Side-chain changes in a nanobody against Boletus edulis lectin

The target was Boletus edulis lectin, a carbohydrate-binding protein from the porcini mushroom. The modelled site spanned several strands, their neighbouring loops and a short helical stretch.

Target sequence: TYSITLRVFQRNPGRGFFSIVEKTVFHYANGGTWSEAKGTHTLTMGGSGTSGVLRFMSDKGELITVAVGVHNYKRWCDVVTGLKPEETALVINPQYYNNGPRAYTREKQLAEYNVTSVVGTRFEVKYTVVEGNNLEANVIFS

Starting nanobody (VHH) sequence: QLQLVESGGGLVQPGGSLRLSCEASGFTFNDELTAWYRQAPGKQRELVAFILRSGKTFYADSVKGRFTISRDNAKNTVYLQMNSLRPEDTAIYYCAKYVPLGGELYKFYWGKGTPVTVSS

This is the structural model for those sequences.
């Protein structure tokens, strides 16, 4: 069993305040679920090879996804920005698998990732507990 | 301004069918996408299907082949035809629309939901 606990920090309210509008899990057989407590979000996974995607939308109308998971017993993460409405978490989560267009990103097993969107919002995911079964990461909007 | 009203939910036996409607009212809108979401008790809301302005559609694997989304532009209504219903389809179904604001930004609208119960 693995867990990834995300803490979300929003440092630039001038870019809008982000809320989660969709949560998904991808797994072949091991199962997984999201849970939430006071601004933290925990993905619980039955084993390696599982991931989850959170789709965020700001009150200014910006759409992004944050992906986190475990691949070959190591954590990975990604952020996708500039999303169109049809690029939902349900569409994106499987794209990390089965030779999909995002499989390479999962395979890099990144412990951190950051990107600035075309509208100027900076997004960062950085694991703070990078190994073991109880992983932790910060998600920062600025 | 824009209001979305879902209807057509109810109680149905396994194997039965329902047709959900999502009627938009208020102002003329230029939406990019209309979607159906559902939320079962104790679970997170999940995407079921969407239809783009172009008419292109998407379905979650769990409903593919059983559900059909369609649009009637004259009535400002999007439908979800649900066939071969199963107990796991039990949920509150929500209609949602994304309307472009420009610059890769969108306004999101959704309704209050219509309950669907599938049980024998």
């Amino acid at each position: 069993t693995y867990s990834i606990t995300l803490r979300v920090f929003q440092r630039n309210p001038g870019r809008g305040f982000f809320s989660i509008v969709e949560k998904t899990v991808f797994h072949y057989a091991n199962g997984g679920t999201w849970s939430e407590a006071k601004g933290t979000h925990t993905l619980t996974m039955g084993g390696s090879g599982t991931s989850g995607v959170l789709r965020f939308m700001s009150d200014k109308g910006e759409l992004i996804t944050v992906a986190v998971g475990v691949h070959n017993y190591k954590r990975w993460c990604d952020v996708v920005t500039g999303l169109k409405p049809e690029e939902t978490a349900l569409v994106i989560n499987p794209q990390y698998y089965n030779n999909g267009p995002r499989a390479y990103t999962r395979e890099k097993q990144l412990a951190e990732y950051n990107v600035t969107s075309v509208v100027g919002t900076r997004f960062e995911v950085k694991y703070t507990v990078v190994e073991g079964n109880n992983l932790e990461a910060n998600v920062i909007f600025s | 301004q824009l209001q979305l009203v879902e209807s057509g939910g109810g109680l149905v036996q396994p194997g039965g069918s329902l047709r959900l409607s999502c009627e938009a009212s208020g102002f003329t809108f230029n939406d990019e996408l209309t979607a159906w979401y559902r939320q079962a008790p104790g679970k997170q809301r999940e995407l079921v299907a969407f239809i783009l302005r172009s008419g292109k559609t998407f379905y979650a694997d769990s409903v593919k082949g059983r559900f059909t989304i369609s649009r009637d532009n004259a009535k400002n209504t999007v439908y979800l035809q649900m066939n071969s219903l199963r107990p796991e389809d039990t949920a509150i179904y929500y209609c949602a629309k994304y309307v472009p604001l420009g610059g890769e930004l969108y306004k999101f609208y959704w309704g209050k939901g219509t309950p669907v119960t599938v049980s024998s």

All structures and binding effects described here were computed, not measured. Numbering is sequential along each chain and follows no antibody scheme. Each variant was made from, and compared with, the best design so far.

The first variant combined F58->I in CDR2 with G103->I and L105->T in CDR3. F58 had rested on target L90 and V91, G103 had grazed V119, and L105 had lain against G61 and E62. The prediction was that it probably bound worse. I58 kept the same partners and I103 brushed target V118 and V119, but T105 lost E62. Framework Y37 and Q44 gained hydrogen bonds to target R55 and E36. Smaller, branched side chains at 58 and 105 may have fitted less closely, though no change was isolated.

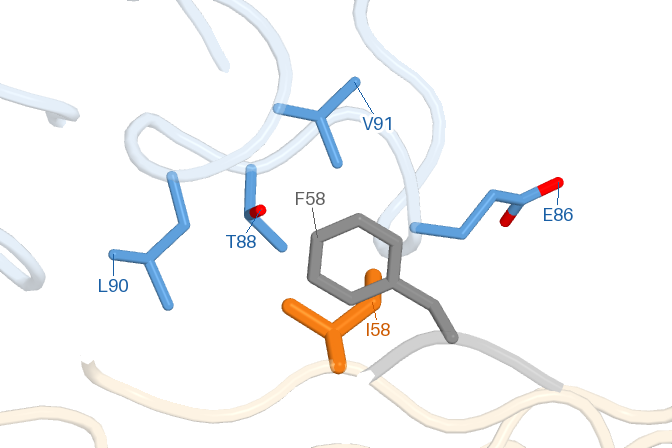
F58->I beside target E86, T88, L90 and V91, with the old side chain gray, the new one orange and target residues blue. In every panel, a dashed line is a polar contact in that particular model; the text goes by what most predictions agree on, which may be fewer bonds.

Y98->S, Y106->Q and F108->V replaced three CDR3 rings. Y98 had hydrogen-bonded to target R55 and touched L63 and P85. Y106 had made a backbone-to-backbone hydrogen bond with target G61 and contacted L63, K84 and P85, while F108 had met M57. With these changes, the modelled complex weakened greatly. No reliable pose emerged, plausibly because so much nonpolar surface was removed at once.

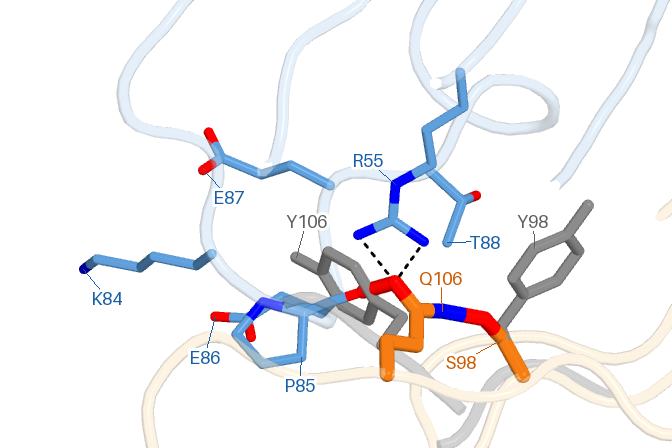
Y106->Q and Y98->S, overlaid near target R55, K84, P85 and E86.

E32->L, Y98->F and G102->R came next. Of the old residues only Y98, the partner of target R55, had made steady contact. This form was predicted to perform far worse than the starting design. Its placement was uncertain, and although losing the tyrosine hydroxyl was a likely factor, the other changes may have contributed.

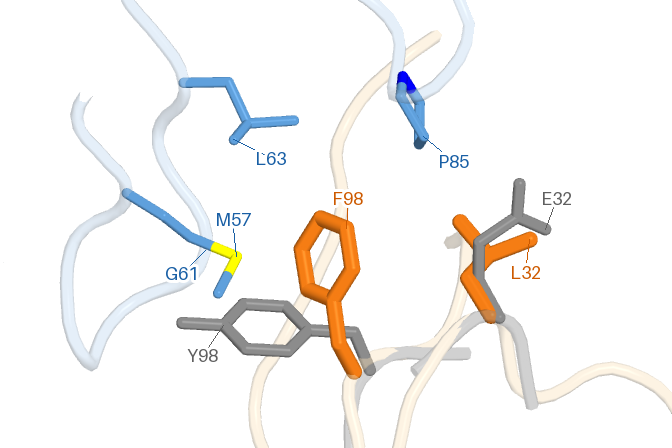
Y98->F and E32->L, overlaid with target M57, G61, L63 and P85 in view.

K107->W altered a CDR3 residue with no steady target contact. The result was a far worse predicted binder. It could not be placed reliably, so contacts offered no explanation, but the bulky ring may have disturbed the loop.

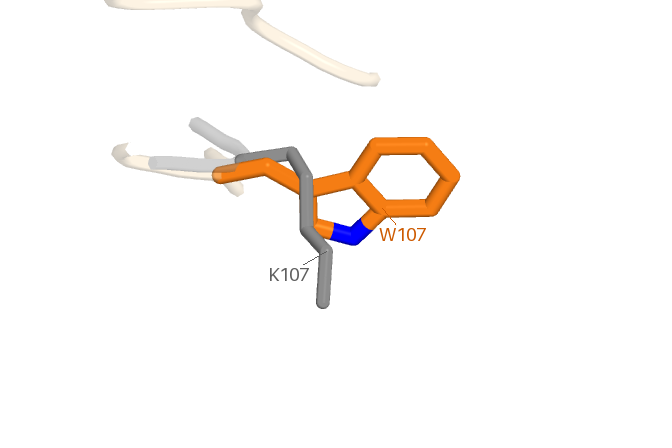
K107->W in overlay, with no target residue close enough to draw.

E104->D shortened a CDR3 side chain that had leaned on target V118. The variant was expected to bind far worse. It had no dependable pose, and since the charge was unchanged, reach or loop geometry may have been responsible.

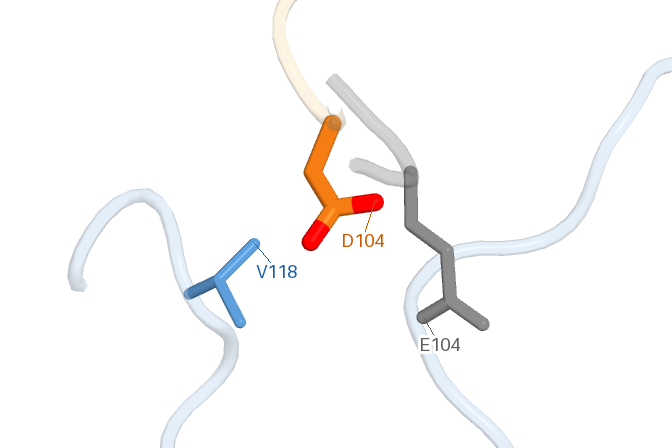
E104->D, overlaid beside target V118.

N30->D added a charge in CDR1, where the asparagine had made no lasting target contact. The modelled complex held about as well as before. D30 also stayed clear of the target, which likely explained the tolerance, while framework Q44 gained a hydrogen bond to the backbone of target K23.

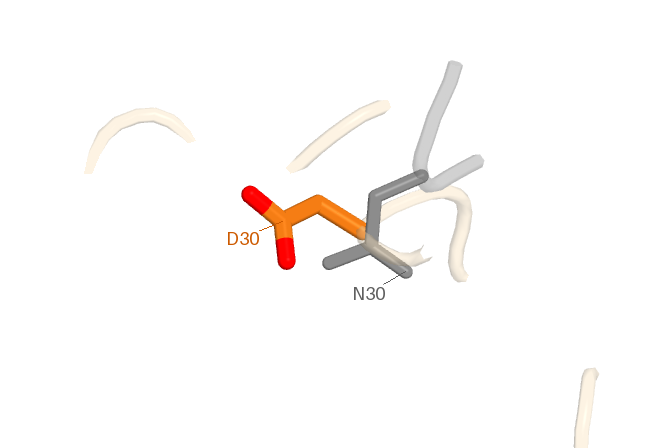
N30->D, with no target residue close enough to draw.

Y98->E put an acid in place of the ring that had met target R55, L63 and P85. This form performed far worse in the predictions than the starting design, and no pose could be trusted. Glutamate can pair with arginine, but it presumably could not replace the ring against leucine and proline.

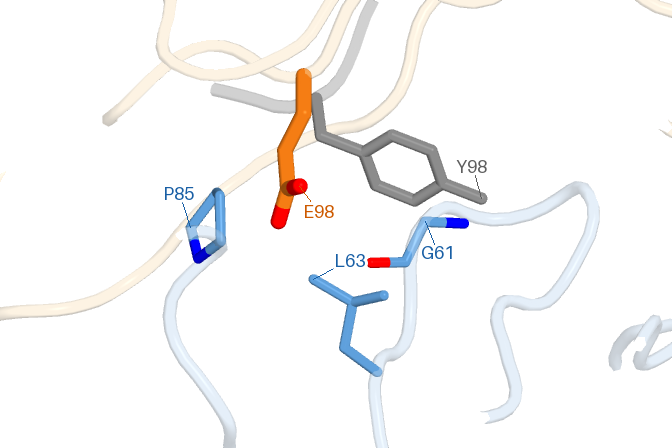
Y98->E, overlaid near target G61, L63 and P85.

G103->Y, E104->F and L105->Y introduced adjacent aromatics. The old residues had, respectively, grazed target V119, touched V118, and lain along G61 and E62. The outcome was a better predicted binder, and all three changes were carried forward. Y103 only brushed target V118 and V119, F104 contacted G82 and V118, and Y105 reached K60 and V119 as well as G61 and E62. Broader coverage of these loops may have helped, but the credit belonged to the combination.

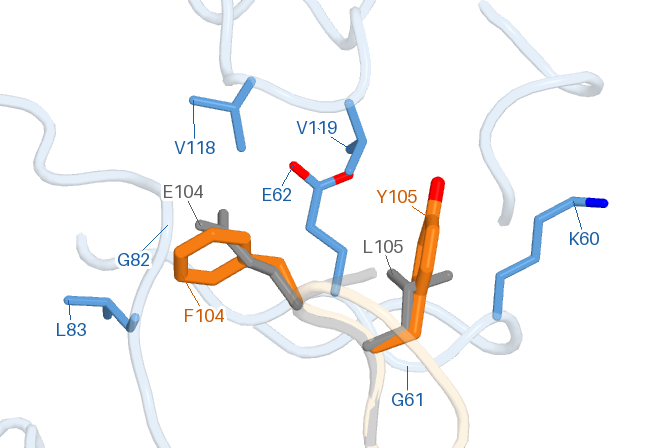
L105->Y and E104->F among target K60, G61, E62, G82, V118 and V119.

Y103->R replaced the ring that had brushed target V118 and V119. The variant was predicted to bind slightly better and became the best design so far. R103 made no steady contact, but neighbouring F104 now touched target V119, so the small benefit may have been indirect.

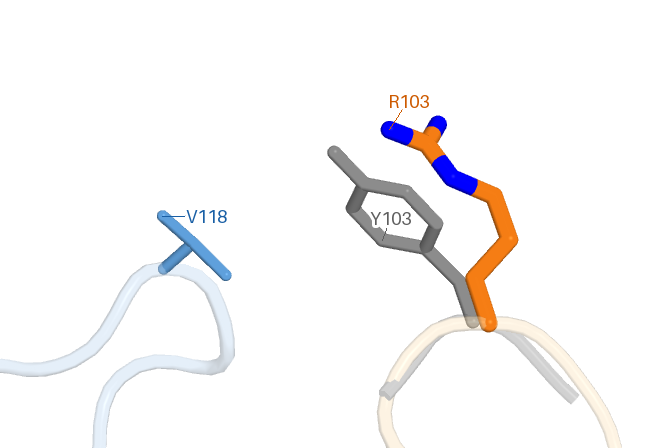
Y103->R near target V118.

F104->E and Y105->L restored two starting residues. F104 had covered target V118 and V119, and Y105 had spanned K60, G61, E62 and V119. Owing to this pair, the modelled complex weakened greatly. E104 met target G82 and V118, L105 kept only G61 and E62, and binder Y98 lost a contact with target M57. Giving up both rings apparently cost too much packing in this background.

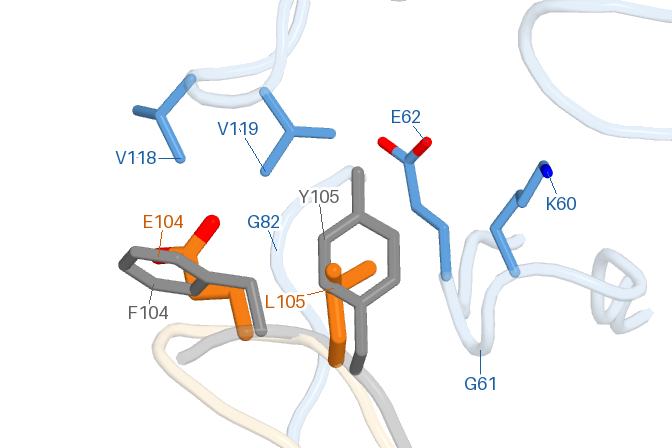
F104->E and Y105->L among target K60, G61, E62, G82, V118 and V119.

Y105->L was then paired with F108->L, replacing the same broadly contacting tyrosine and the ring against target M57. This form was predicted to outperform the best design so far, and both changes were kept. L105 lay along target G61 and E62, L108 still met M57, and F104 lost V119. The contacts did not explain the gain, although leucine may have fitted beside the methionine more comfortably than phenylalanine.

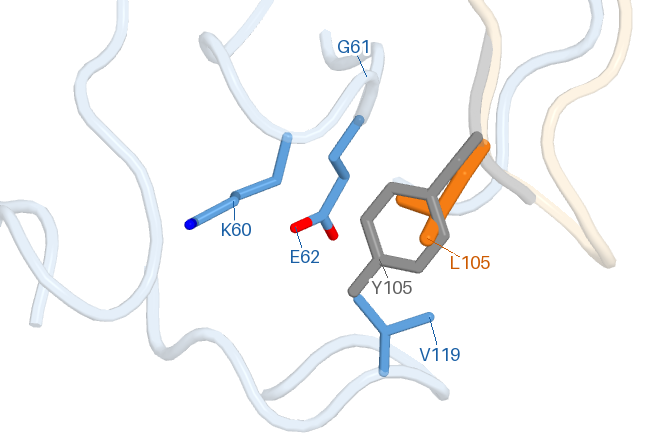
Y105->L beside target K60, G61, E62 and V119.

Y98->F, now alone, removed the hydroxyl from a residue that had hydrogen-bonded to target R55 and touched M57, L63 and P85. It gave a worse predicted binder. F98 kept the nonpolar contacts but lost the hydrogen bond, suggesting that the hydroxyl itself mattered.

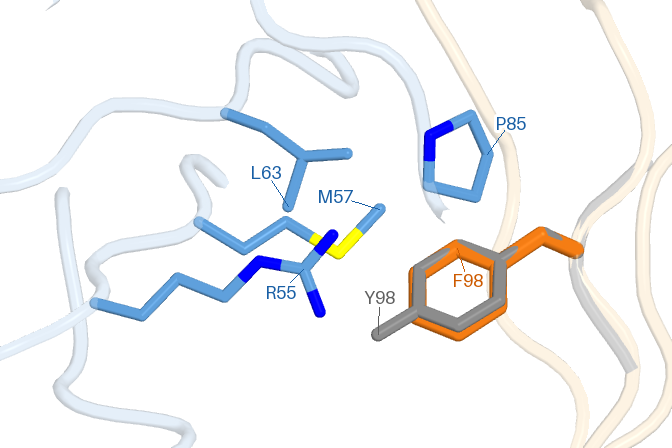
Y98->F among target R55, M57, L63 and P85.

F104->E, also alone, replaced the ring lying on target G82 and V118. The variant was expected to bind about as well, and F104 was retained. E104 only skimmed the target, while binder Q44 gained packing and a hydrogen bond to the backbone at target W34, and binder F50 reached V91, perhaps in compensation. This variant differed from the earlier F104->E, Y105->L variant only in having leucine at 108, so its much better standing pointed to F108->L as a useful change.

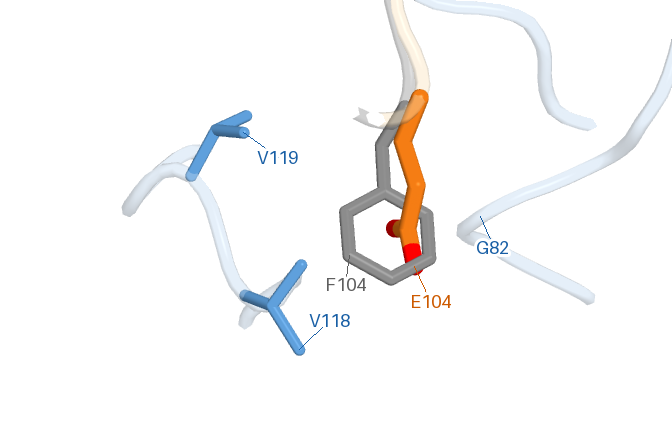
F104->E near target G82, V118 and V119.

L105->G removed the side chain that had lain along target G61 and E62. The modelled complex weakened. G105 barely reached that loop, binder Y98 lost target M57, and F104 traded G82 and V118 for V119. New contacts elsewhere did not make up the difference. Glycine probably both removed packing and loosened CDR3.

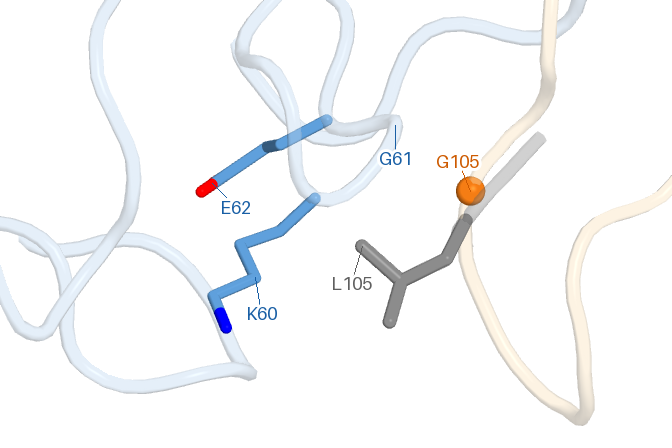
L105->G beside target K60, G61 and E62.

L108->W enlarged the residue touching target M57. This form was predicted to perform far worse than the best design so far. It had no reliable pose, consistent with there being too little room for an indole ring.

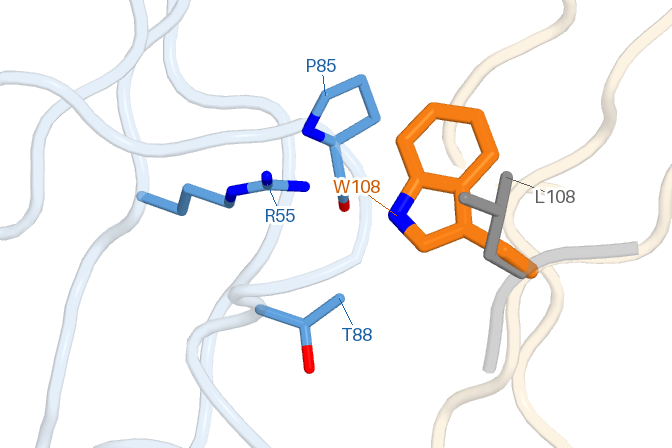
L108->W, overlaid near target R55, P85 and T88.

F58->Y was combined with L105->G. F58 had rested on target L90 and V91, and L105 on G61 and E62. The pair made a far worse predicted binder. Y58 had no steady contact, G105 only grazed target G61, and binder L47 and F104 lost target T88 and G82, respectively. The drop exceeded that of L105->G alone, suggesting that a hydroxyl was poorly suited to the nonpolar helical patch.

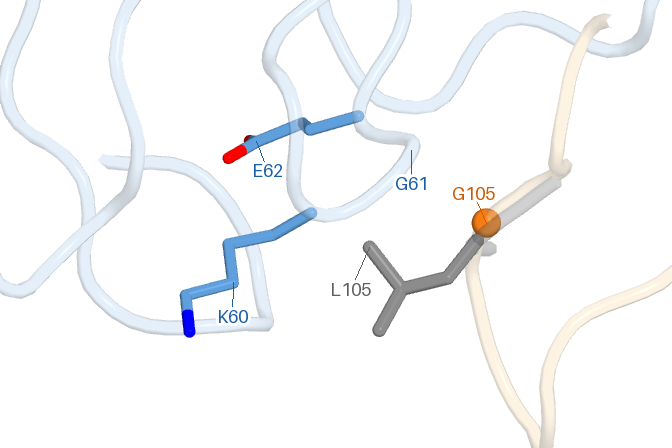
L105->G in the paired variant, beside target K60, G61 and E62.

The best design overall came from the Y105->L, F108->L variant and differed from the start by G103->R, E104->F and F108->L. It was predicted to bind far better than the start, with moderate confidence in the modelled interface.

Final sequence: QLQLVESGGGLVQPGGSLRLSCEASGFTFNDELTAWYRQAPGKQRELVAFILRSGKTFYADSVKGRFTISRDNAKNTVYLQMNSLRPEDTAIYYCAKYVPLGRFLYKLYWGKGTPVTVSS

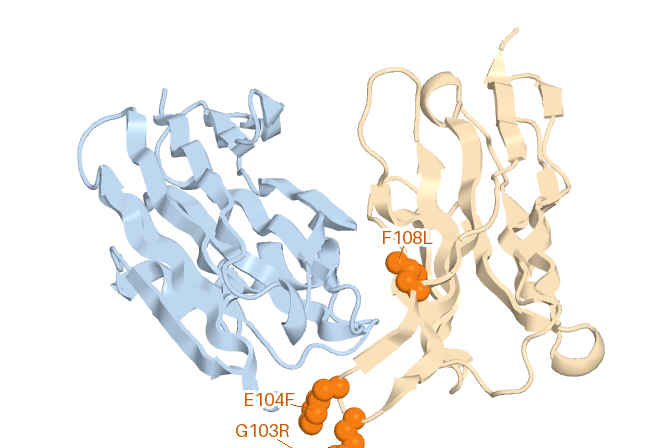
The final complex, with the target pale blue, the binder pale orange and side chains that differ from the start as orange spheres.

The predictions favored an interface carried by CDR3. Binder position 98 wanted tyrosine, with its ring against target M57, L63 and P85 and its hydroxyl bonded to R55. Y106 shared that surface and paired with the backbone of target G61, though it was never changed alone. Leucine suited position 108, beside target M57, better than an aromatic ring. Position 105 did best with a substantial side chain, leucine or tyrosine, along target G61 and E62. Position 104 accepted phenylalanine or glutamate once L108 was present, and arginine had a slight edge over tyrosine at 103. Outside CDR3, phenylalanine at 58 appeared to suit target L90 and V91, supported by the unvaried binder residues L33, L47, F50 and L52.

The predictions argued against losing the ring or hydroxyl at 98, and against aspartate at 104, glycine at 105, tryptophan at 107 or 108, and probably tyrosine at 58.